# Mutating a nanobody against serine acetyltransferase

The target was serine acetyltransferase from Prosthecochloris, an enzyme of cysteine biosynthesis, and the binder was a 117-residue nanobody.

Target sequence: MGLLKDIRSDLTTYNGKWGEQGFWVMLVYRYGRWRYTIQNGIVRKPFSLLYHVSYKMVQIMTGIELPCEVPVGKNFRIDHFGDIIISGYASFGDNCIIRNGVTVGLKNIEDKTAPRIGNNVNIGAGAKILGNIKIGDNVDIGANAVVITSVPNNSIAVGIPARILKKGPRN

Starting nanobody: QVQLQESGGGLVQAGGSLRLSCKASGIGSDVHLMTWYRQAPGKERELVALIDRRLTPLTVDSVKGRFTISRDNVQNTVYLEMNNLKPEDTAVYYCNALIRKGAPSYWGQGTQVTVSS

Here is the predicted structure of the unmutated complex.
Amino acid sequence: MGLLKDIRSDLTTYNGKWGEQGFWVMLVYRYGRWRYTIQNGIVRKPFSLLYHVSYKMVQIMTGIELPCEVPVGKNFRIDHFGDIIISGYASFGDNCIIRNGVTVGLKNIEDKTAPRIGNNVNIGAGAKILGNIKIGDNVDIGANAVVITSVPNNSIAVGIPARILKKGPRN
Amino acid sequence: QVQLQESGGGLVQAGGSLRLSCKASGIGSDVHLMTWYRQAPGKERELVALIDRRLTPLTVDSVKGRFTISRDNVQNTVYLEMNNLKPEDTAVYYCNALIRKGAPSYWGQGTQVTVSS
Repeated sequence: MGLLKDIRSDLTTYNGKWGEQGFWVMLVYRYGRWRYTIQNGIVRKPFSLLYHVSYKMVQIMTGIELPCEVPVGKNFRIDHFGDIIISGYASFGDNCIIRNGVTVGLKNIEDKTAPRIGNNVNIGAGAKILGNIKIGDNVDIGANAVVITSVPNNSIAVGIPARILKKGPRN
Repeated sequence: QVQLQESGGGLVQAGGSLRLSCKASGIGSDVHLMTWYRQAPGKERELVALIDRRLTPLTVDSVKGRFTISRDNVQNTVYLEMNNLKPEDTAVYYCNALIRKGAPSYWGQGTQVTVSS
């Protein structure tokens, strides 16, 4: 998978708006993952230094923590910026959206497990998704929702702690 | 290493008030999310309230209006002001701190709150 192909795809996700802070985060994210295609650890070392510097700069400028070890799918979109924290143990499927104030993190340090998030998940501003849980496909998570239990496919999670409602044609 | 110290628990009569505090120490680290949980005897640990660096308080419905969470970002201390306490609030209250880098969480040892009728 080519670094430039991934960057081009990300730019399309942001409608060509290269000035968006979410796109800057994705640039650094893609570079971070790409550097591991360099098999020789000694050769990779200056690229890793550049990654760590770039990661820190983007984190300071945007308030977004997206470690390169987090697998994300296609069309990953970060809307707005500020106080976005994603655990390195988390994962995302395709077509996910996160917003400012979202935390995807551990509930217990000893478990070293974080949310596994499926496809087409739309996460509202300020939501906290915590612990060893699975978020299914086609899920909407409401603003400021606190999700600490798994959410099945085709659902809406709202409230503190989140209540799970089924998506329907009318509801 | 992050260490959490809860304080302010104790025995109180129903209708009374307590103020819990939790100080995060052992950092240079940037504490992002601070959360209060509680665990009554024989029950699972349950969420009570949380507050992020933006000072947005989020509380569960069962204690809304009675409990208030607040935070001092300079001292890395979170507070839980508990008013109109009821016997069902009797539990060990635990503080949890989530660190910005990597989003790991750390737990305190807990502080006992006992509400007598």

The site consisted mostly of loops and short strands. It included the target's acidic E65 and D83, a stretch from T103 to I109, K128 and L130, and a largely nonpolar patch of V146, I160 and P161 beside N144. Residues are numbered sequentially along each chain, not by an antibody scheme.

All structures and binding effects here were computed, and none is an experimental finding. Each step mutated the incumbent, the best nanobody so far, and was compared with it.

## Step 1: P104T/S105W

Predicted binding was weaker with P104T/S105W in CDR3. Threonine kept proline's contact with the target's I109. Tryptophan reached the target's L106 and L130 but gave up serine's contact with K107 and its backbone hydrogen bond to I109. The binder's R54 also lost its salt bridge to the target's D83. The large ring may have displaced the loop, though the two mutations were not separated.

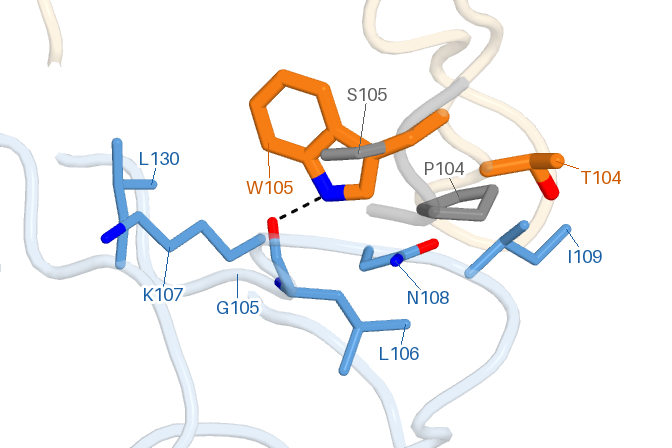
P104T/S105W near target residues L106, K107, I109 and L130, with old side chains in gray, new ones in orange and the target in blue. Throughout, dashed lines are the polar contacts of just the one model drawn; the text follows the consensus of the predictions, so the two can differ.

## Step 2: L50V/R100F

L50V/R100F came out far behind in the prediction, with no reliable binding arrangement. In the incumbent, L50 of CDR2 lay against the target's V146, while R100 of CDR3 touched I85 and formed a salt bridge with E65. Valine has less reach and phenylalanine has no charge, so either could have contributed.

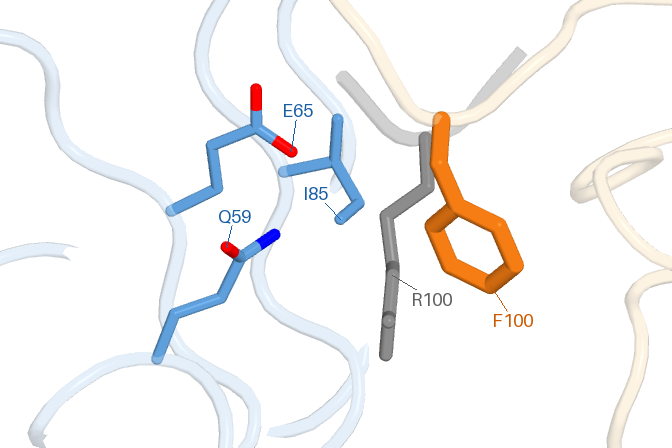
R100F beside the target's Q59, E65 and I85.

## Step 3: L50R/I99W

Predicted affinity decreased sharply with L50R/I99W, and the nanobody could not be placed with confidence. Arginine put a charge where leucine had met the target's nonpolar V146, close to the positive K128. The binder's I99 had made no consistent target contact, but tryptophan there could have disturbed CDR3.

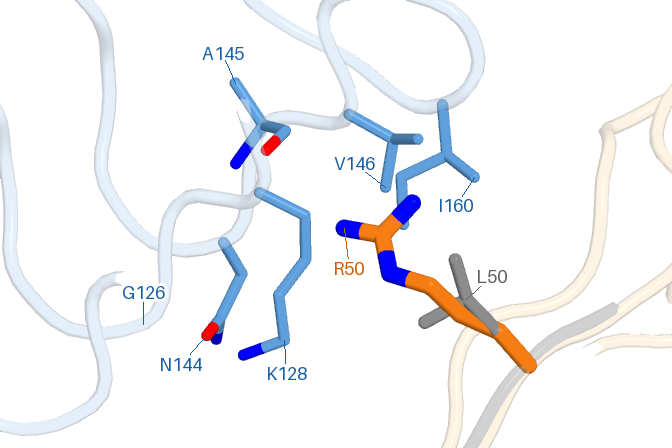
L50R, overlaid on the incumbent's pose, near the target's K128, V146 and I160.

## Step 4: V31I

V31I in CDR1 was predicted to be neutral. Neither side chain made steady contact with the target, so the extra carbon apparently had nothing to engage. The starting design remained the incumbent.

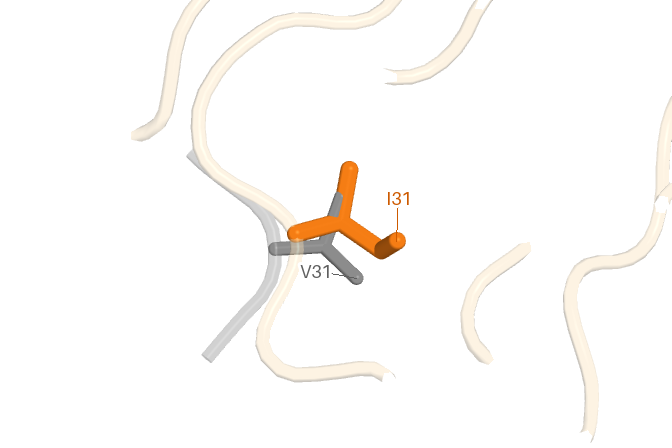
V31I, with no target residue close enough to draw.

## Step 5: L58N/S105T

L58N/S105T was predicted to be strongly deleterious, leaving no dependable model of the complex. L58 of CDR2 had rested against the target's N144 and I160, and S105 against its L106–I109 stretch. Asparagine offers less nonpolar surface, while threonine adds a branch next to the backbone. Which mattered more was unresolved.

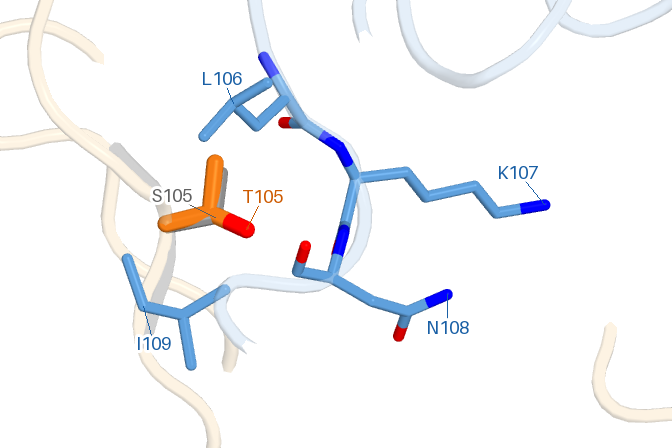
S105T, overlaid on the incumbent's pose, beside the target's L106, K107, N108 and I109.

## Step 6: P104N

Predicted affinity increased with P104N, and this variant became the incumbent. Proline had touched only the target's I109, whereas asparagine also reached L106. The gain could have come from that contact or from freeing the CDR3 backbone of proline's ring.

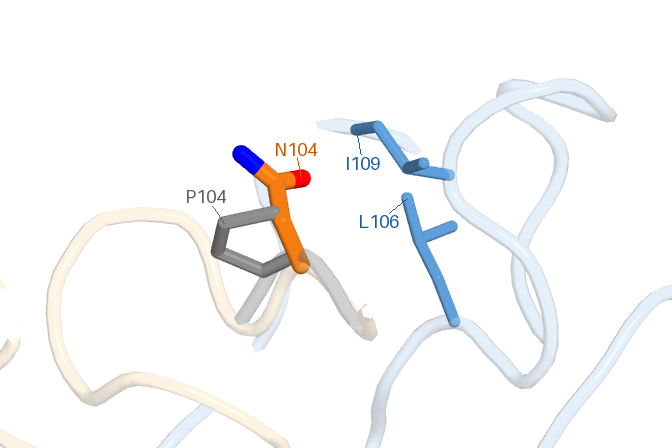
P104N beside the target's L106 and I109.

## Step 7: S105R

With S105R, predicted binding was much weaker. Arginine kept the backbone bond to the target's I109 and added contacts with L106, K107 and L130. However, the binder's Y37 lost touch with the target's K107, and its N96 and W107 lost their hydrogen bonds to that lysine's backbone. The long side chain seemed to gain its contacts at its neighbours' expense.

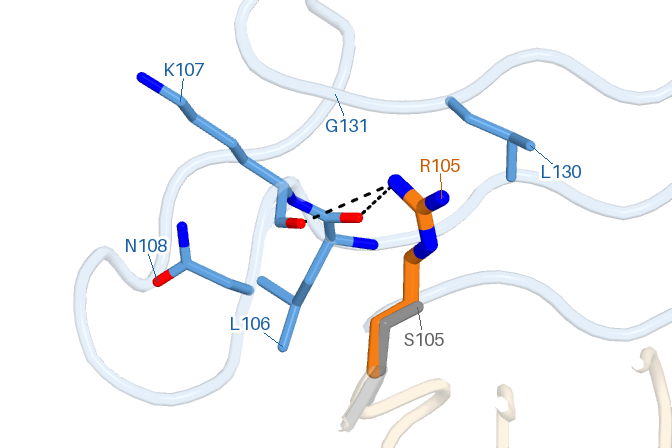
S105R among the target's L106, K107, N108 and L130.

## Step 8: L58Q/S105A

L58Q/S105A came out ahead in the prediction, and both mutations were carried forward. Glutamine retained leucine's contact with the target's I160 and formed a hydrogen bond to the backbone of N144, a good match for a spot that is part greasy and part polar. Alanine gave up serine's hydrogen bond to the target's L106 but kept the K107 contact and the backbone bond to I109. Neither mutation was tested alone, so the credit belonged to the pair.

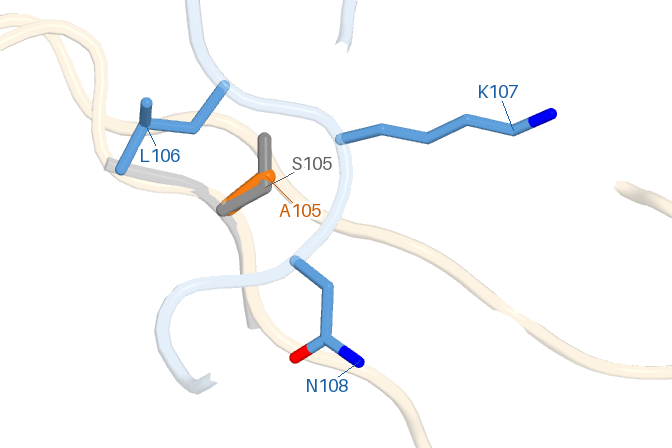
S105A beside the target's L106, K107 and N108.

## Step 9: Y106Q

Y106Q in CDR3 decreased predicted affinity. The tyrosine had lain against the target's I109, which glutamine only grazed. Contacts gained elsewhere did not compensate, suggesting that this isoleucine was better covered by an aromatic ring than by a flexible polar chain.

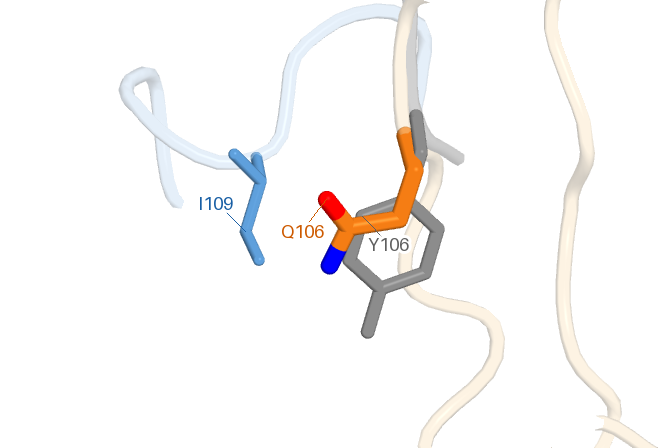
Y106Q next to the target's I109.

## Step 10: L98H

The prediction put L98H, in CDR3, behind the incumbent. Leucine had contacted the target's T103. Histidine instead met G105 and L130 and hydrogen-bonded to the backbone of L106, while the binder's N96 lost its bond to the target's K107. The ring may have fitted this space less well than leucine.

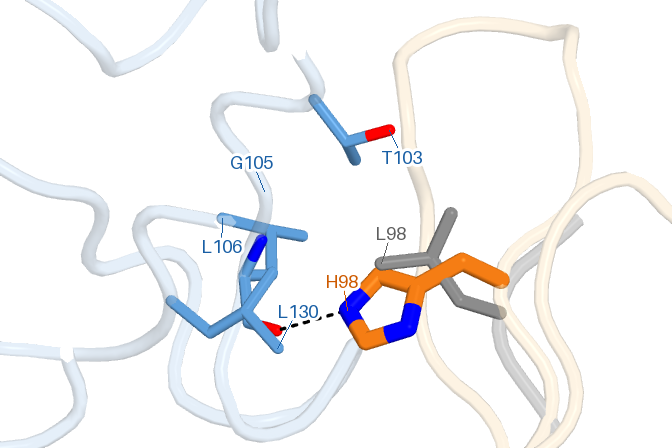
L98H near the target's T103, G105, L106 and L130.

## Step 11: Q58R/L98F

Q58R/L98F was predicted to be deleterious. Arginine kept glutamine's contacts and added hydrogen bonds to the target's G126 and N144, but brought its positive charge near K128. Phenylalanine extended leucine's T103 contact to G105 and L130, while the binder's W107 stopped pressing against the target's K107. Repulsion, crowding or both could have outweighed the additions.

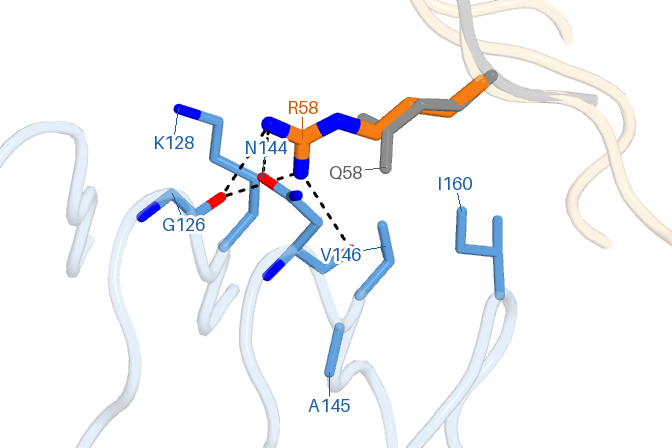
Q58R near the target's G126, K128, N144 and I160.

## Step 12: A105I

Predicted binding weakened with A105I. Isoleucine added contact with the target's L106 but lost alanine's backbone bond to I109, and the binder's N96 and W107 both loosened their hold on the target's K107. As with tryptophan and arginine, bulk here appeared to disturb the fit against this stretch.

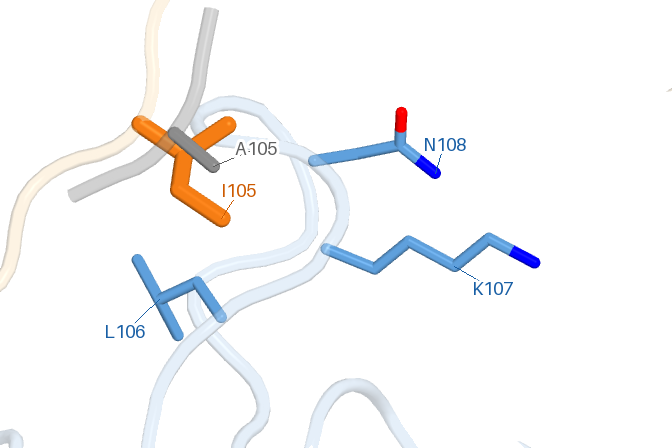
A105I beside the target's L106, K107 and N108.

## Step 13: L33I

L33I in CDR1 was predicted to be beneficial and gave the new incumbent. Isoleucine kept leucine's contact with the target's K128 and also reached T103, while the framework's L47 gained contact with the target's I160. Moving the branch closer to the backbone probably improved the fit without adding volume.

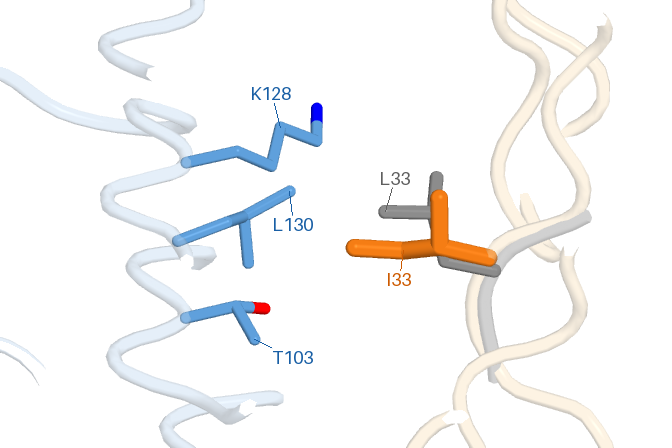
L33I near the target's T103, K128 and L130.

## Step 14: L98P/Y106W

L98P/Y106W fell far behind in the prediction, and no trustworthy pose emerged. The replaced residues had contacted the target's T103 and I109, respectively. Proline could have distorted the base of CDR3, and tryptophan could have been too large, but their effects were not separated.

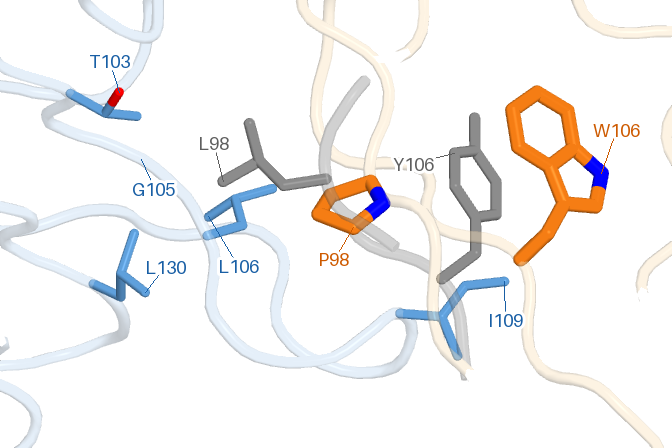
L98P/Y106W near the target's T103, G105, L106, I109 and L130.

## Step 15: L98F

On its own, L98F greatly decreased predicted affinity. Phenylalanine kept leucine's contact with the target's T103 and added G105, so the contacts did not explain the drop. Together with the histidine result, it suggested that a rigid ring suited this position poorly.

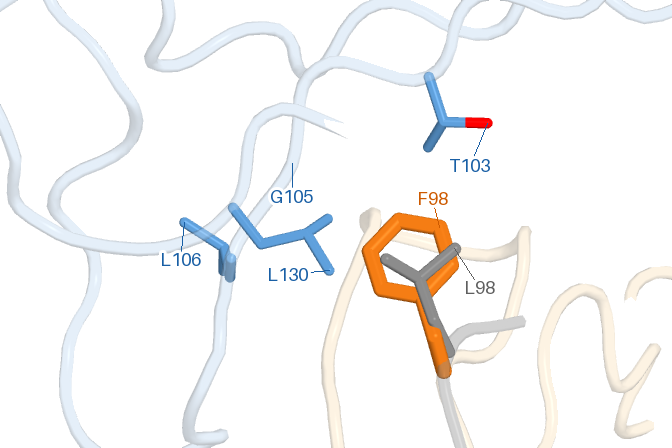
L98F near the target's T103, G105, L106 and L130.

## Step 16: L50I

Predicted binding was essentially unchanged by L50I. Like leucine, isoleucine met the target's K128 and V146, and it also reached I160. The position seemed to accept either isomer, and the incumbent was kept.

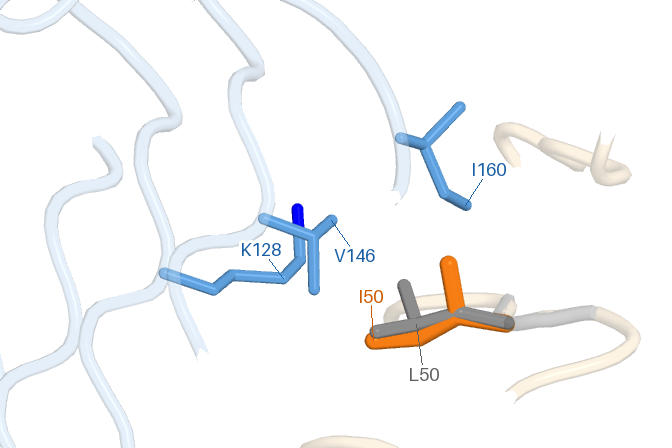
L50I beside the target's K128, V146 and I160.

## Step 17: L50I/N104A

L50I/N104A came out level in the prediction and was not adopted. Isoleucine again added the target's I160, while alanine kept asparagine's contact with I109 but lost L106. Since L50I alone was neutral, that loss apparently cost little. The earlier gain at position 104 may therefore have owed more to removing proline than to adding asparagine.

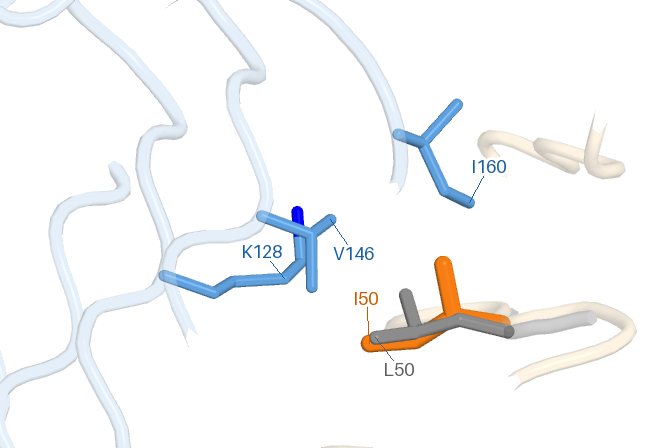
L50I, from the L50I/N104A variant, beside the target's K128, V146 and I160.

## The final design

The best design was the incumbent from step 13, L33I/L58Q/P104N/S105A. Its predicted binding was far stronger than that of the starting nanobody, and its interface was modelled with confidence.

Final nanobody: QVQLQESGGGLVQAGGSLRLSCKASGIGSDVHIMTWYRQAPGKERELVALIDRRLTPQTVDSVKGRFTISRDNVQNTVYLEMNNLKPEDTAVYYCNALIRKGANAYWGQGTQVTVSS

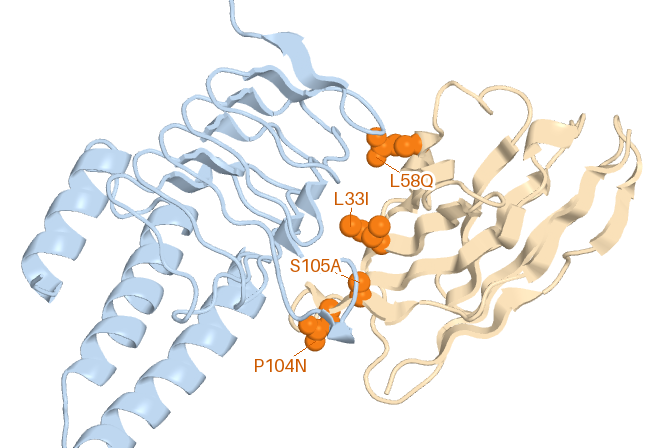
The final complex, with the target in pale blue, the binder in pale orange and the mutated side chains as orange spheres.

## What the predictions favored

The target's L106–I109 stretch was held largely through its backbone, by hydrogen bonds from the binder's N96, A103, A105 and W107. Here the predictions favored a small residue at binder position 105, asparagine or alanine over proline at 104, and tyrosine over glutamine at 106 to cover the target's I109.

Against the target's T103, K128 and V146, they favored medium aliphatic side chains: isoleucine at 33, leucine at 98, and leucine or isoleucine at 50. The framework's L47 and V60 covered the target's I160 and P161. Glutamine at 58, adopted only as part of a pair, linked that patch to the backbone of N144.

The best design also retained complementary charges, with the binder's D52 facing the target's K128, R54 facing D83, and R100 facing E65 and D83. None of these was mutated alone, so their individual worth remained unknown.

The predictions argued against bulk at 105 and rings at 98 and, less firmly, against arginine at 50 or 58 near the target's K128. Extra contacts often accompanied weaker predicted binding, particularly when the binder's hold on the target's K107 loosened.